# Fitting a minibinder to a putative pre-16S rRNA nuclease

Let's begin with an aspartate. It sits in a loop of our target, a putative pre-16S rRNA nuclease from Pseudomonadota, and carries a negative charge into a stretch that also holds valines, an arginine and a lysine. Facing this protein is a 64-residue minibinder, built from two helices joined by a loop.

Here is the target, which may be one domain of the full protein: MTVINFEDLCAGLAQDERLIGLDPGSKTIGVALSDVRLKVASPFGSITRGKLSGIVEQLGRIIIREEVGGLVIGLPLGEDGRMGRAAQAARDWAWSISDALGLPAALWDETLTTAETHDVLIHELDMSRKRRAQVIDRMAAARILQAALDSRS

And here is the starting binder: LSEEEKKKLLEIFQRFQFLQMEILMDLFAKAEGNEDGEVSDEDMDFLFEVMHIRYRAFEKKLEQ

The two are predicted to dock like this:
Amino acid sequence: MTVINFEDLCAGLAQDERLIGLDPGSKTIGVALSDVRLKVASPFGSITRGKLSGIVEQLGRIIIREEVGGLVIGLPLGEDGRMGRAAQAARDWAWSISDALGLPAALWDETLTTAETHDVLIHELDMSRKRRAQVIDRMAAARILQAALDSRS
Amino acid sequence: LSEEEKKKLLEIFQRFQFLQMEILMDLFAKAEGNEDGEVSDEDMDFLFEVMHIRYRAFEKKLEQ
């Protein structure tokens, strides 16, 4: 499979399939899932970063269990919209994951990420700064996926 | 239910789950015996997994 634009990714999904959102951070890979209507993203958790085969194995279990038909992967573009080293690495990683899983992927520019819905929820919680950081880290993939879903309306 | 109504109900349900999370984090910190009130990454992942399972169940109910 290959990397395609987000609209084509959505158009190719079966009616009962979801999207999985991935935030390839420095330590763990954040994971989020959409509903089957492609309207709402929810945080799912994280998976351990390591060899590609281990990442593919963990994602493969989620993909089968949750009936995932496509990937949305965060793309850290620079301020000028140009493809820096981090963005090139994310694109290359997306190709490798898409190919290994046999699912199409779309890259989503992280500068287009809106946090409105999730930021309100996080700020309503009465928790310590450390707990808030733990919540925010797990919400990151959901923010990317939600921004992509919101672009469709 | 219309698609708009289903989306709103899912959003309300998720907001409810986040409001419960503060209490659950306090309980887990106590159960772990953490003096600083911290929640381990394992228990935080468990909380998010439970939240997701409940979200999926509610989503399926709305589709009926």

Every structure and outcome you will meet is a computed prediction, and none has been checked by experiment. Each variant is made from the best design so far, which I'll call the working design, and is compared with it. At the outset, the binder cannot be placed reliably on the target.

## The binder's loop and the neighboring helix positions

We begin with D41Y, in the binder's second helix, where the aspartate has no contacts we can trust. The D41Y variant is predicted to bind less tightly than the working design. It trades a negative charge for an aromatic ring, but its placement is also uncertain, so the structure offers no explanation.

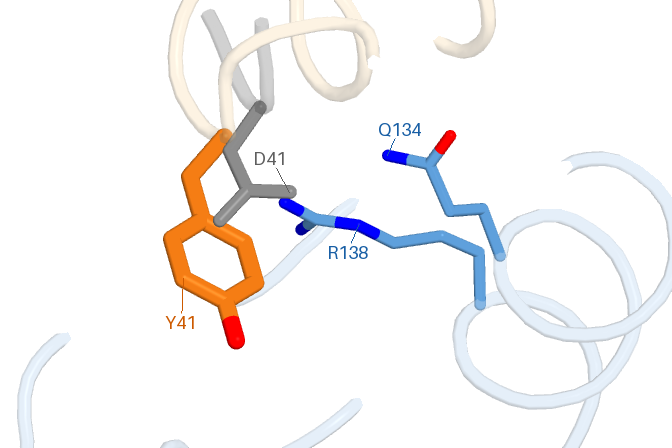
D41Y near target Q134 and R138, with the old side chain in gray, the new one in orange and the target's residues in blue. Throughout, dashed lines are the polar contacts of just the one model drawn; a bond that most other predictions lack is treated as absent in the text.

E38N changes a glutamate in the binder's loop, again with no known partner. The computed effect is unfavorable for binding. Asparagine is shorter and uncharged, but without a dependable pose we can't tie either property to a contact.

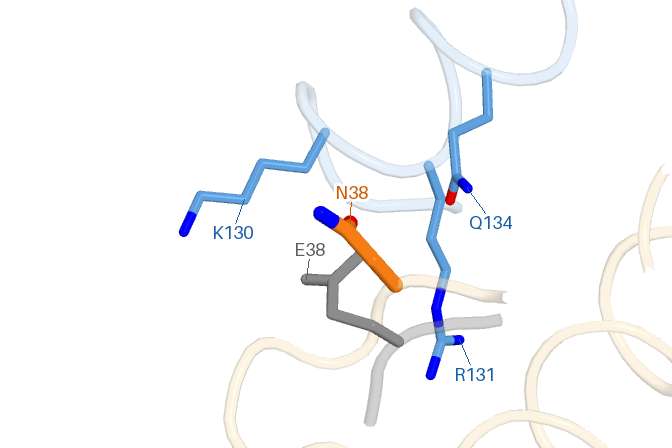
E38N, shown with target K130, R131 and Q134.

F18L takes us to the first helix, and to a phenylalanine whose contacts are likewise unknown. Given F18L, the binder is expected to bind about as before. The leucine is modelled against target L121 and M139, reasonable company for a hydrophobic side chain, but that brings no clear gain. We keep phenylalanine.

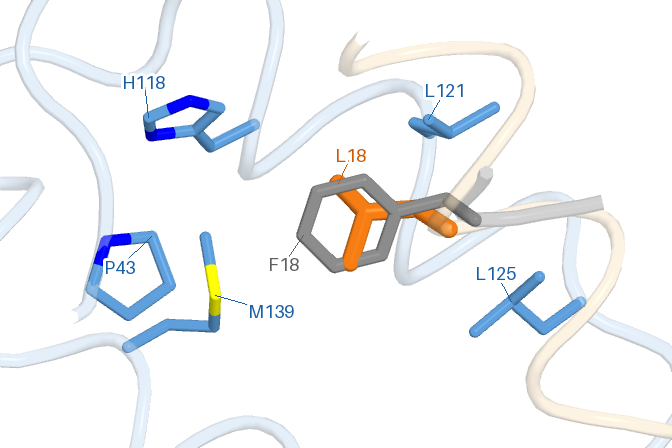
F18L among target P43, H118, L121, L125 and M139.

F48M replaces another phenylalanine with no established contacts, this time in the second helix. The variant is predicted to bind about as tightly as the working design. Methionine is hydrophobic and more flexible, yet the pose stays unresolved, and we leave the substitution behind.

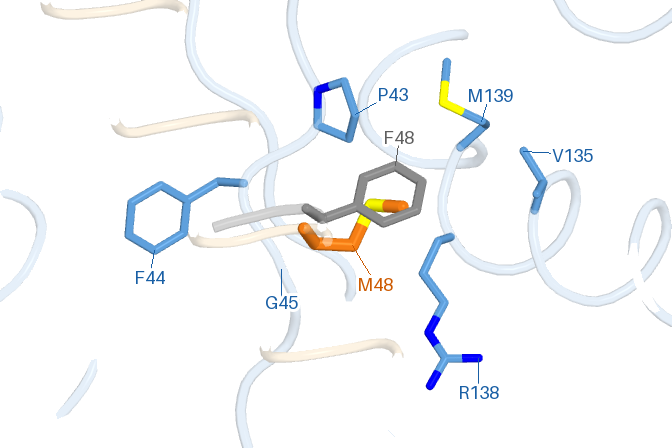
F48M, with target P43, F44, V135, R138 and M139 nearby.

E38D returns to the loop glutamate, whose partners we still don't know. The modelled effect is neutral for binding, and the placement remains uncertain. Since aspartate is tolerated where asparagine is not, charge may matter more than length here, though that is a tentative reading. We still have the starting sequence.

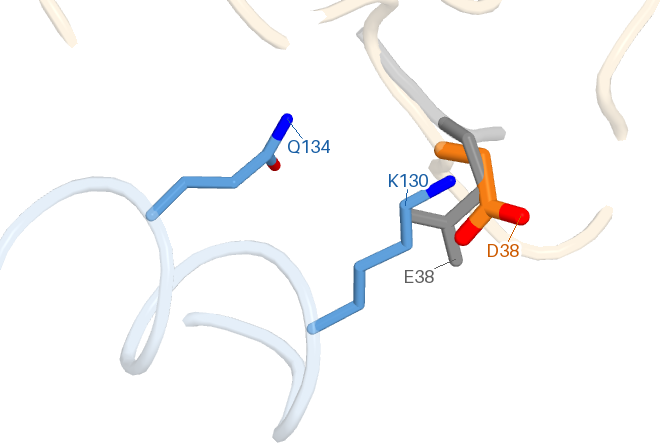
E38D beside target K130 and Q134.

## Along the second helix and across to the first

E63Y sits almost at the end of the second helix, where the glutamate has no reliable contacts. With this substitution, the binder is predicted to bind far better, and we have a pose to read. The tyrosine lies against target D35, V36 and R37, and forms a hydrogen bond to D35, the aspartate we began with. A glutamate would probably be repelled by that carboxylate, whereas tyrosine offers it a donor and covers the surrounding loop. E63Y joins the working design.

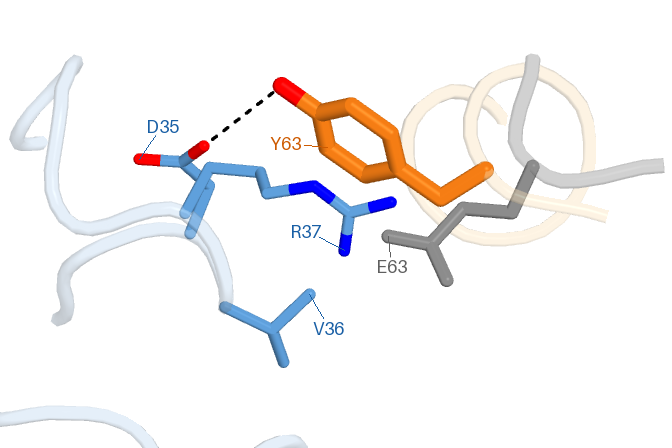
E63Y at the target loop formed by D35, V36 and R37.

M44I changes a second-helix methionine that rests against target Q134 and R138. The variant is predicted to bind less tightly than the working design. Isoleucine touches the same residues, but elsewhere binder F48 loses target V135, and binder Q14 moves its hydrogen bond from the backbone of target A41 to S42. Perhaps the branched side chain alters the seating in a way this sequence accommodates poorly.

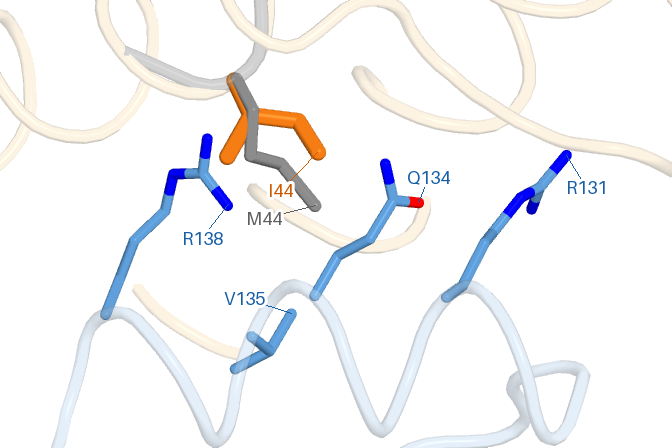
M44I, with target R131, Q134, V135 and R138.

Next door, D45N alters an aspartate that forms a salt bridge with target R138. The computed effect is neutral for binding. Asparagine makes a hydrogen bond to the same arginine, which suggests that a polar partner is enough here. With nothing gained, the aspartate stays.

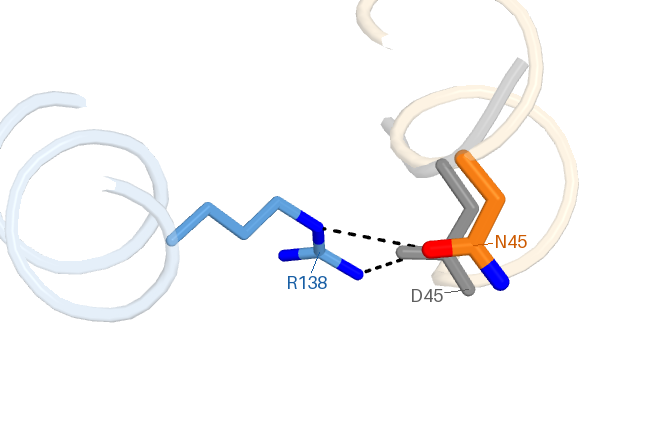
D45N facing target R138.

F18V/D41N changes both helices. Binder F18 lies against target L121, L125 and M139, while binder D41 has a salt bridge and a backbone hydrogen bond with target R138. Given this pair, the binder is expected to bind worse. Valine reaches only M139, and asparagine just grazes R138. Reduced hydrophobic coverage and the lost charge pair are both plausible causes, and we can't separate them.

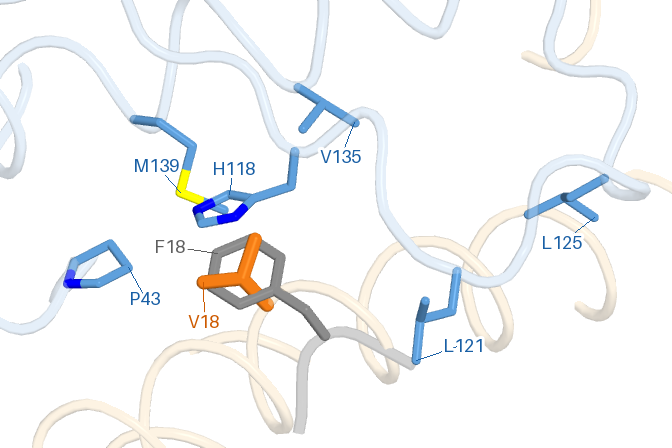
F18V, from the F18V/D41N variant, with target P43, L121, L125 and M139.

## Polar side chains on the helices and loop

Q14F replaces a first-helix glutamine that touches target L121 and forms a hydrogen bond to the backbone of target A41. The variant is predicted to bind less tightly than the working design. The ring reaches widely, to target S42, P43, H118, L121 and M139, but cannot make that hydrogen bond. Broader contact apparently doesn't compensate for covering polar groups without a partner.

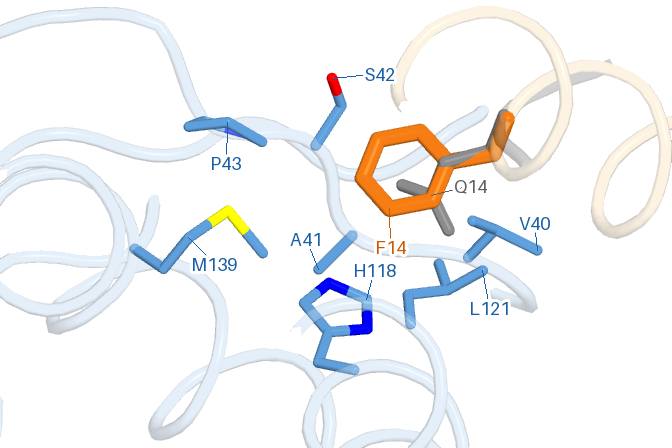
Q14F, surrounded by target A41, S42, P43, H118, L121 and M139.

Y63F removes the hydroxyl from the tyrosine that covers target D35, V36 and R37 and donates a hydrogen bond to D35. The modelled effect is strongly unfavorable for binding. Phenylalanine touches the same loop residues, but the hydrogen bond is gone. Some contacts shift elsewhere too, yet so small a chemical change points to the hydroxyl as a major part of what tyrosine offers.

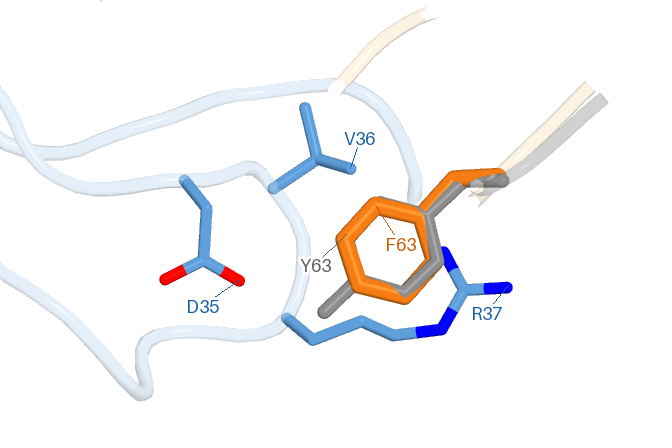
Y63F against target D35, V36 and R37.

V39E is in the binder's loop, where valine makes a backbone hydrogen bond to target Q134. With V39E, the binder is expected to bind worse. Glutamate keeps that bond and adds a salt bridge with target R131, but binder G37 loses its own backbone bond to R131. The new charge pair may come at the expense of the loop's fit.

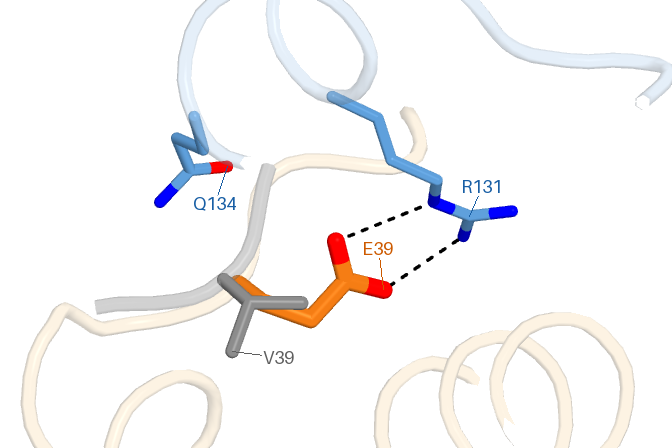
V39E alongside target R131 and Q134.

## Around target R18 and the helical surfaces

D26Y/E59W puts aromatic rings in place of two acids. In the first helix, binder D26 forms a salt bridge with target R131. In the second, binder E59 pairs with target R18, lies against D35 and V36, and makes a hydrogen bond to the V36 backbone. The variant is predicted to bind far less tightly than the working design, and it can no longer be placed reliably. Lost charge pairing or added bulk at either position could be responsible.

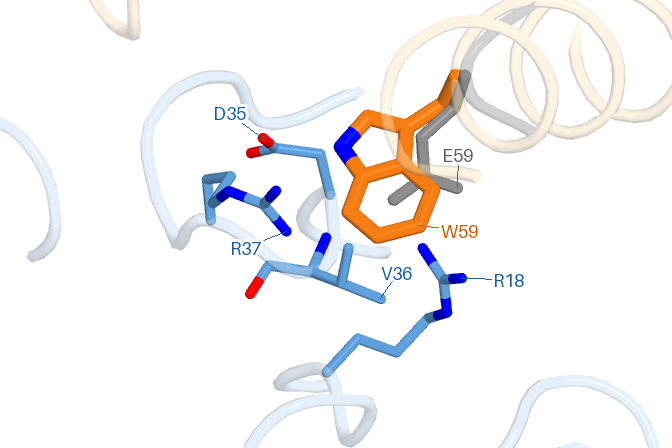
E59W near target R18, D35, V36 and R37, with the variant laid onto the earlier design's pose.

R56Q changes a second-helix arginine that forms salt bridges with target E66 and E67, while lying close to the like charge of target R18. The computed effect is strongly unfavorable for binding, and again the pose becomes uncertain. Glutamine is shorter and neutral, so the likely lesson is that reaching those glutamates outweighs any repulsion from R18.

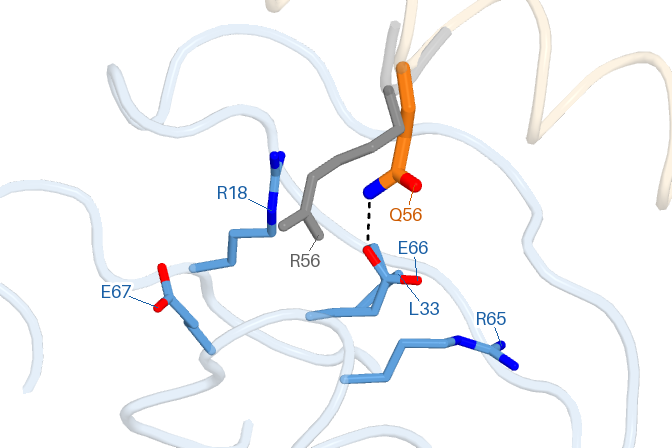
R56Q, with target R18, L33, R65, E66 and E67.

Q14R/V39T revisits binder Q14, which touches target L121 and bonds to the A41 backbone, and binder V39, whose backbone bonds to target Q134. Given both substitutions, the binder is expected to bind worse. Those hydrogen bonds survive, and the arginine adds a hydrogen bond to target Q146 and a salt bridge with E124. Binder R15, however, loses its bridge to E124, and binder F18 loses target L121. The arginine may simply displace its neighbor, though we can't exclude a cost from the threonine.

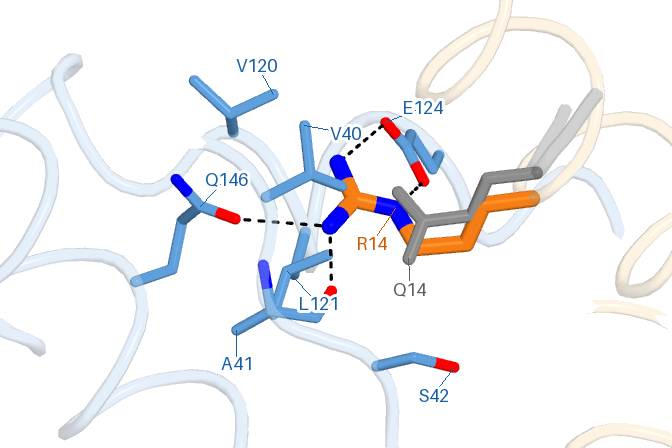
Q14R, from the Q14R/V39T variant, with target A41, L121, E124 and Q146.

E59V changes only the glutamate that pairs with target R18 and bonds to the V36 backbone, despite sitting near the negative charge of D35. The variant is predicted to bind far less tightly than the working design, with no dependable pose. Valine can make neither polar interaction. Since a small hydrophobic residue fares badly, as did the variant carrying tryptophan, the position probably needs the carboxylate.

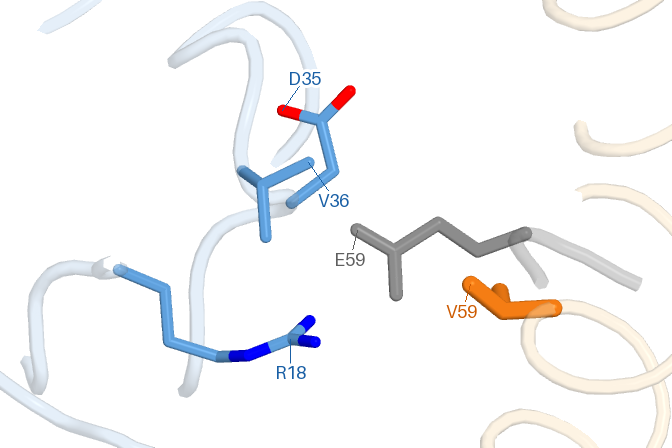
E59V, shown with target R18, D35 and V36.

## Beside target V40, S42 and R131

E11Q/M44I combines changes in both helices. Binder E11 only brushes target V40 and T117, and binder M44 rests against target Q134 and R138. The modelled effect is favorable for binding, and we carry both substitutions forward. Glutamine settles against V40, isoleucine keeps only Q134, and binder K7 gains a salt bridge with target D150.

Remember that M44I alone was a step back. Adding E11Q reverses that, perhaps because a neutral side chain sits more easily beside valine and leaves K7 free to pair with the target. We haven't seen E11Q alone, so we can't say whether isoleucine helps.

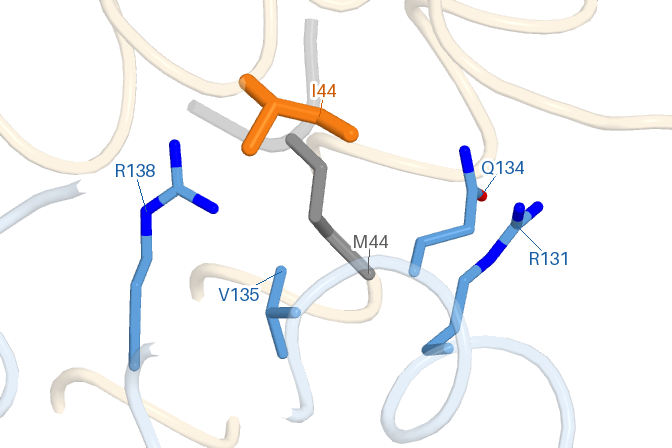
M44I, from the E11Q/M44I variant, with target R131, Q134, V135 and R138.

Y55F removes a hydroxyl in the second helix. This tyrosine lies against target D35 and S42 and forms hydrogen bonds to the backbone at D35 and V40. With Y55F, the binder is expected to bind better, so phenylalanine enters the working design. The ring still touches D35 and S42, and binder G37 gains a backbone hydrogen bond to target K130. The contacts don't fully explain this result. Possibly the hydroxyl's bonds fail to repay the cost of taking it out of water.

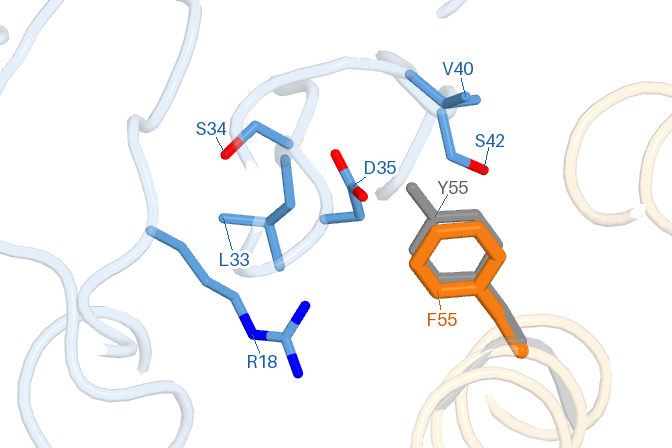
Y55F among target L33, S34, D35, V40 and S42.

A29V/D43Y changes a first-helix alanine that just grazes target R131, and a second-helix aspartate with no lasting target contact. The variant is predicted to bind less tightly than the working design. Valine still only grazes R131, and tyrosine finds no steady partner. Meanwhile, binder E22 loses its side-chain bond to target S128, and binder M25 loses target Q134. The added bulk may disturb these contacts, but we can't assign that to either substitution.

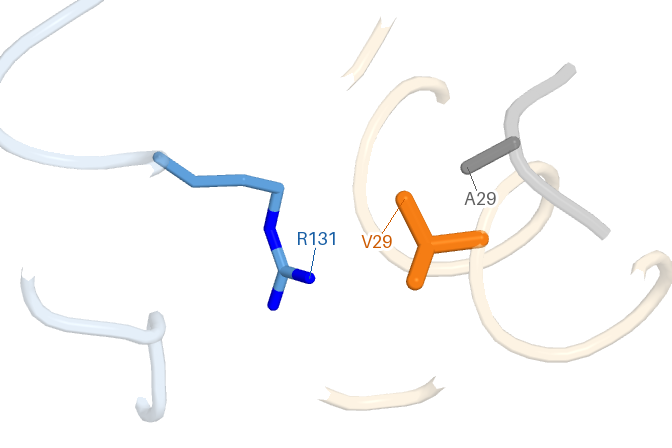
A29V, from the A29V/D43Y variant, beside target R131.

## The interface as a whole

The best design carries E11Q/M44I/Y55F/E63Y. It is predicted to bind far better than the starting sequence, and its interface is modelled with confidence.

Its sequence is: LSEEEKKKLLQIFQRFQFLQMEILMDLFAKAEGNEDGEVSDEDIDFLFEVMHIRFRAFEKKLYQ

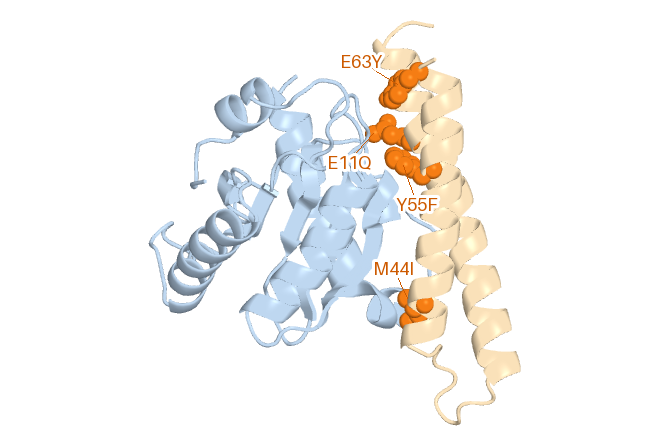
The final complex, with the target in pale blue, the binder in pale orange and the side chains that differ from the start as orange spheres.

So what does this target want? The predictions favor, above all, a well-matched face on the binder's second helix. That means tyrosine at 63 to cover the target's D35 loop and bond to the aspartate, glutamate at 59 for target R18 and the V36 backbone, and arginine at 56 for target E66. At 55 they prefer phenylalanine, so the same hydroxyl is valuable at one position and better omitted at another.

On the first helix, they favor glutamine at 14 and, at least alongside isoleucine at 44, glutamine at 11 against target V40. Phenylalanine at 18 covers target P43, L125 and M139, and phenylalanine at 48 meets P43, V135 and R138. In the modelled complex, the binder's loop offers its backbone to target K130, R131 and Q134, while binder D26 and D45 pair with target R131 and R138. Of those two acids, D45 can give way to a neutral polar residue.

The predictions argue against removing the charges at 56 and 59 or the hydroxyl at 63, and against a ring at 14 or an acid at 39. More generally, they give little reward for added bulk, or for a new salt bridge that displaces a contact the binder already makes.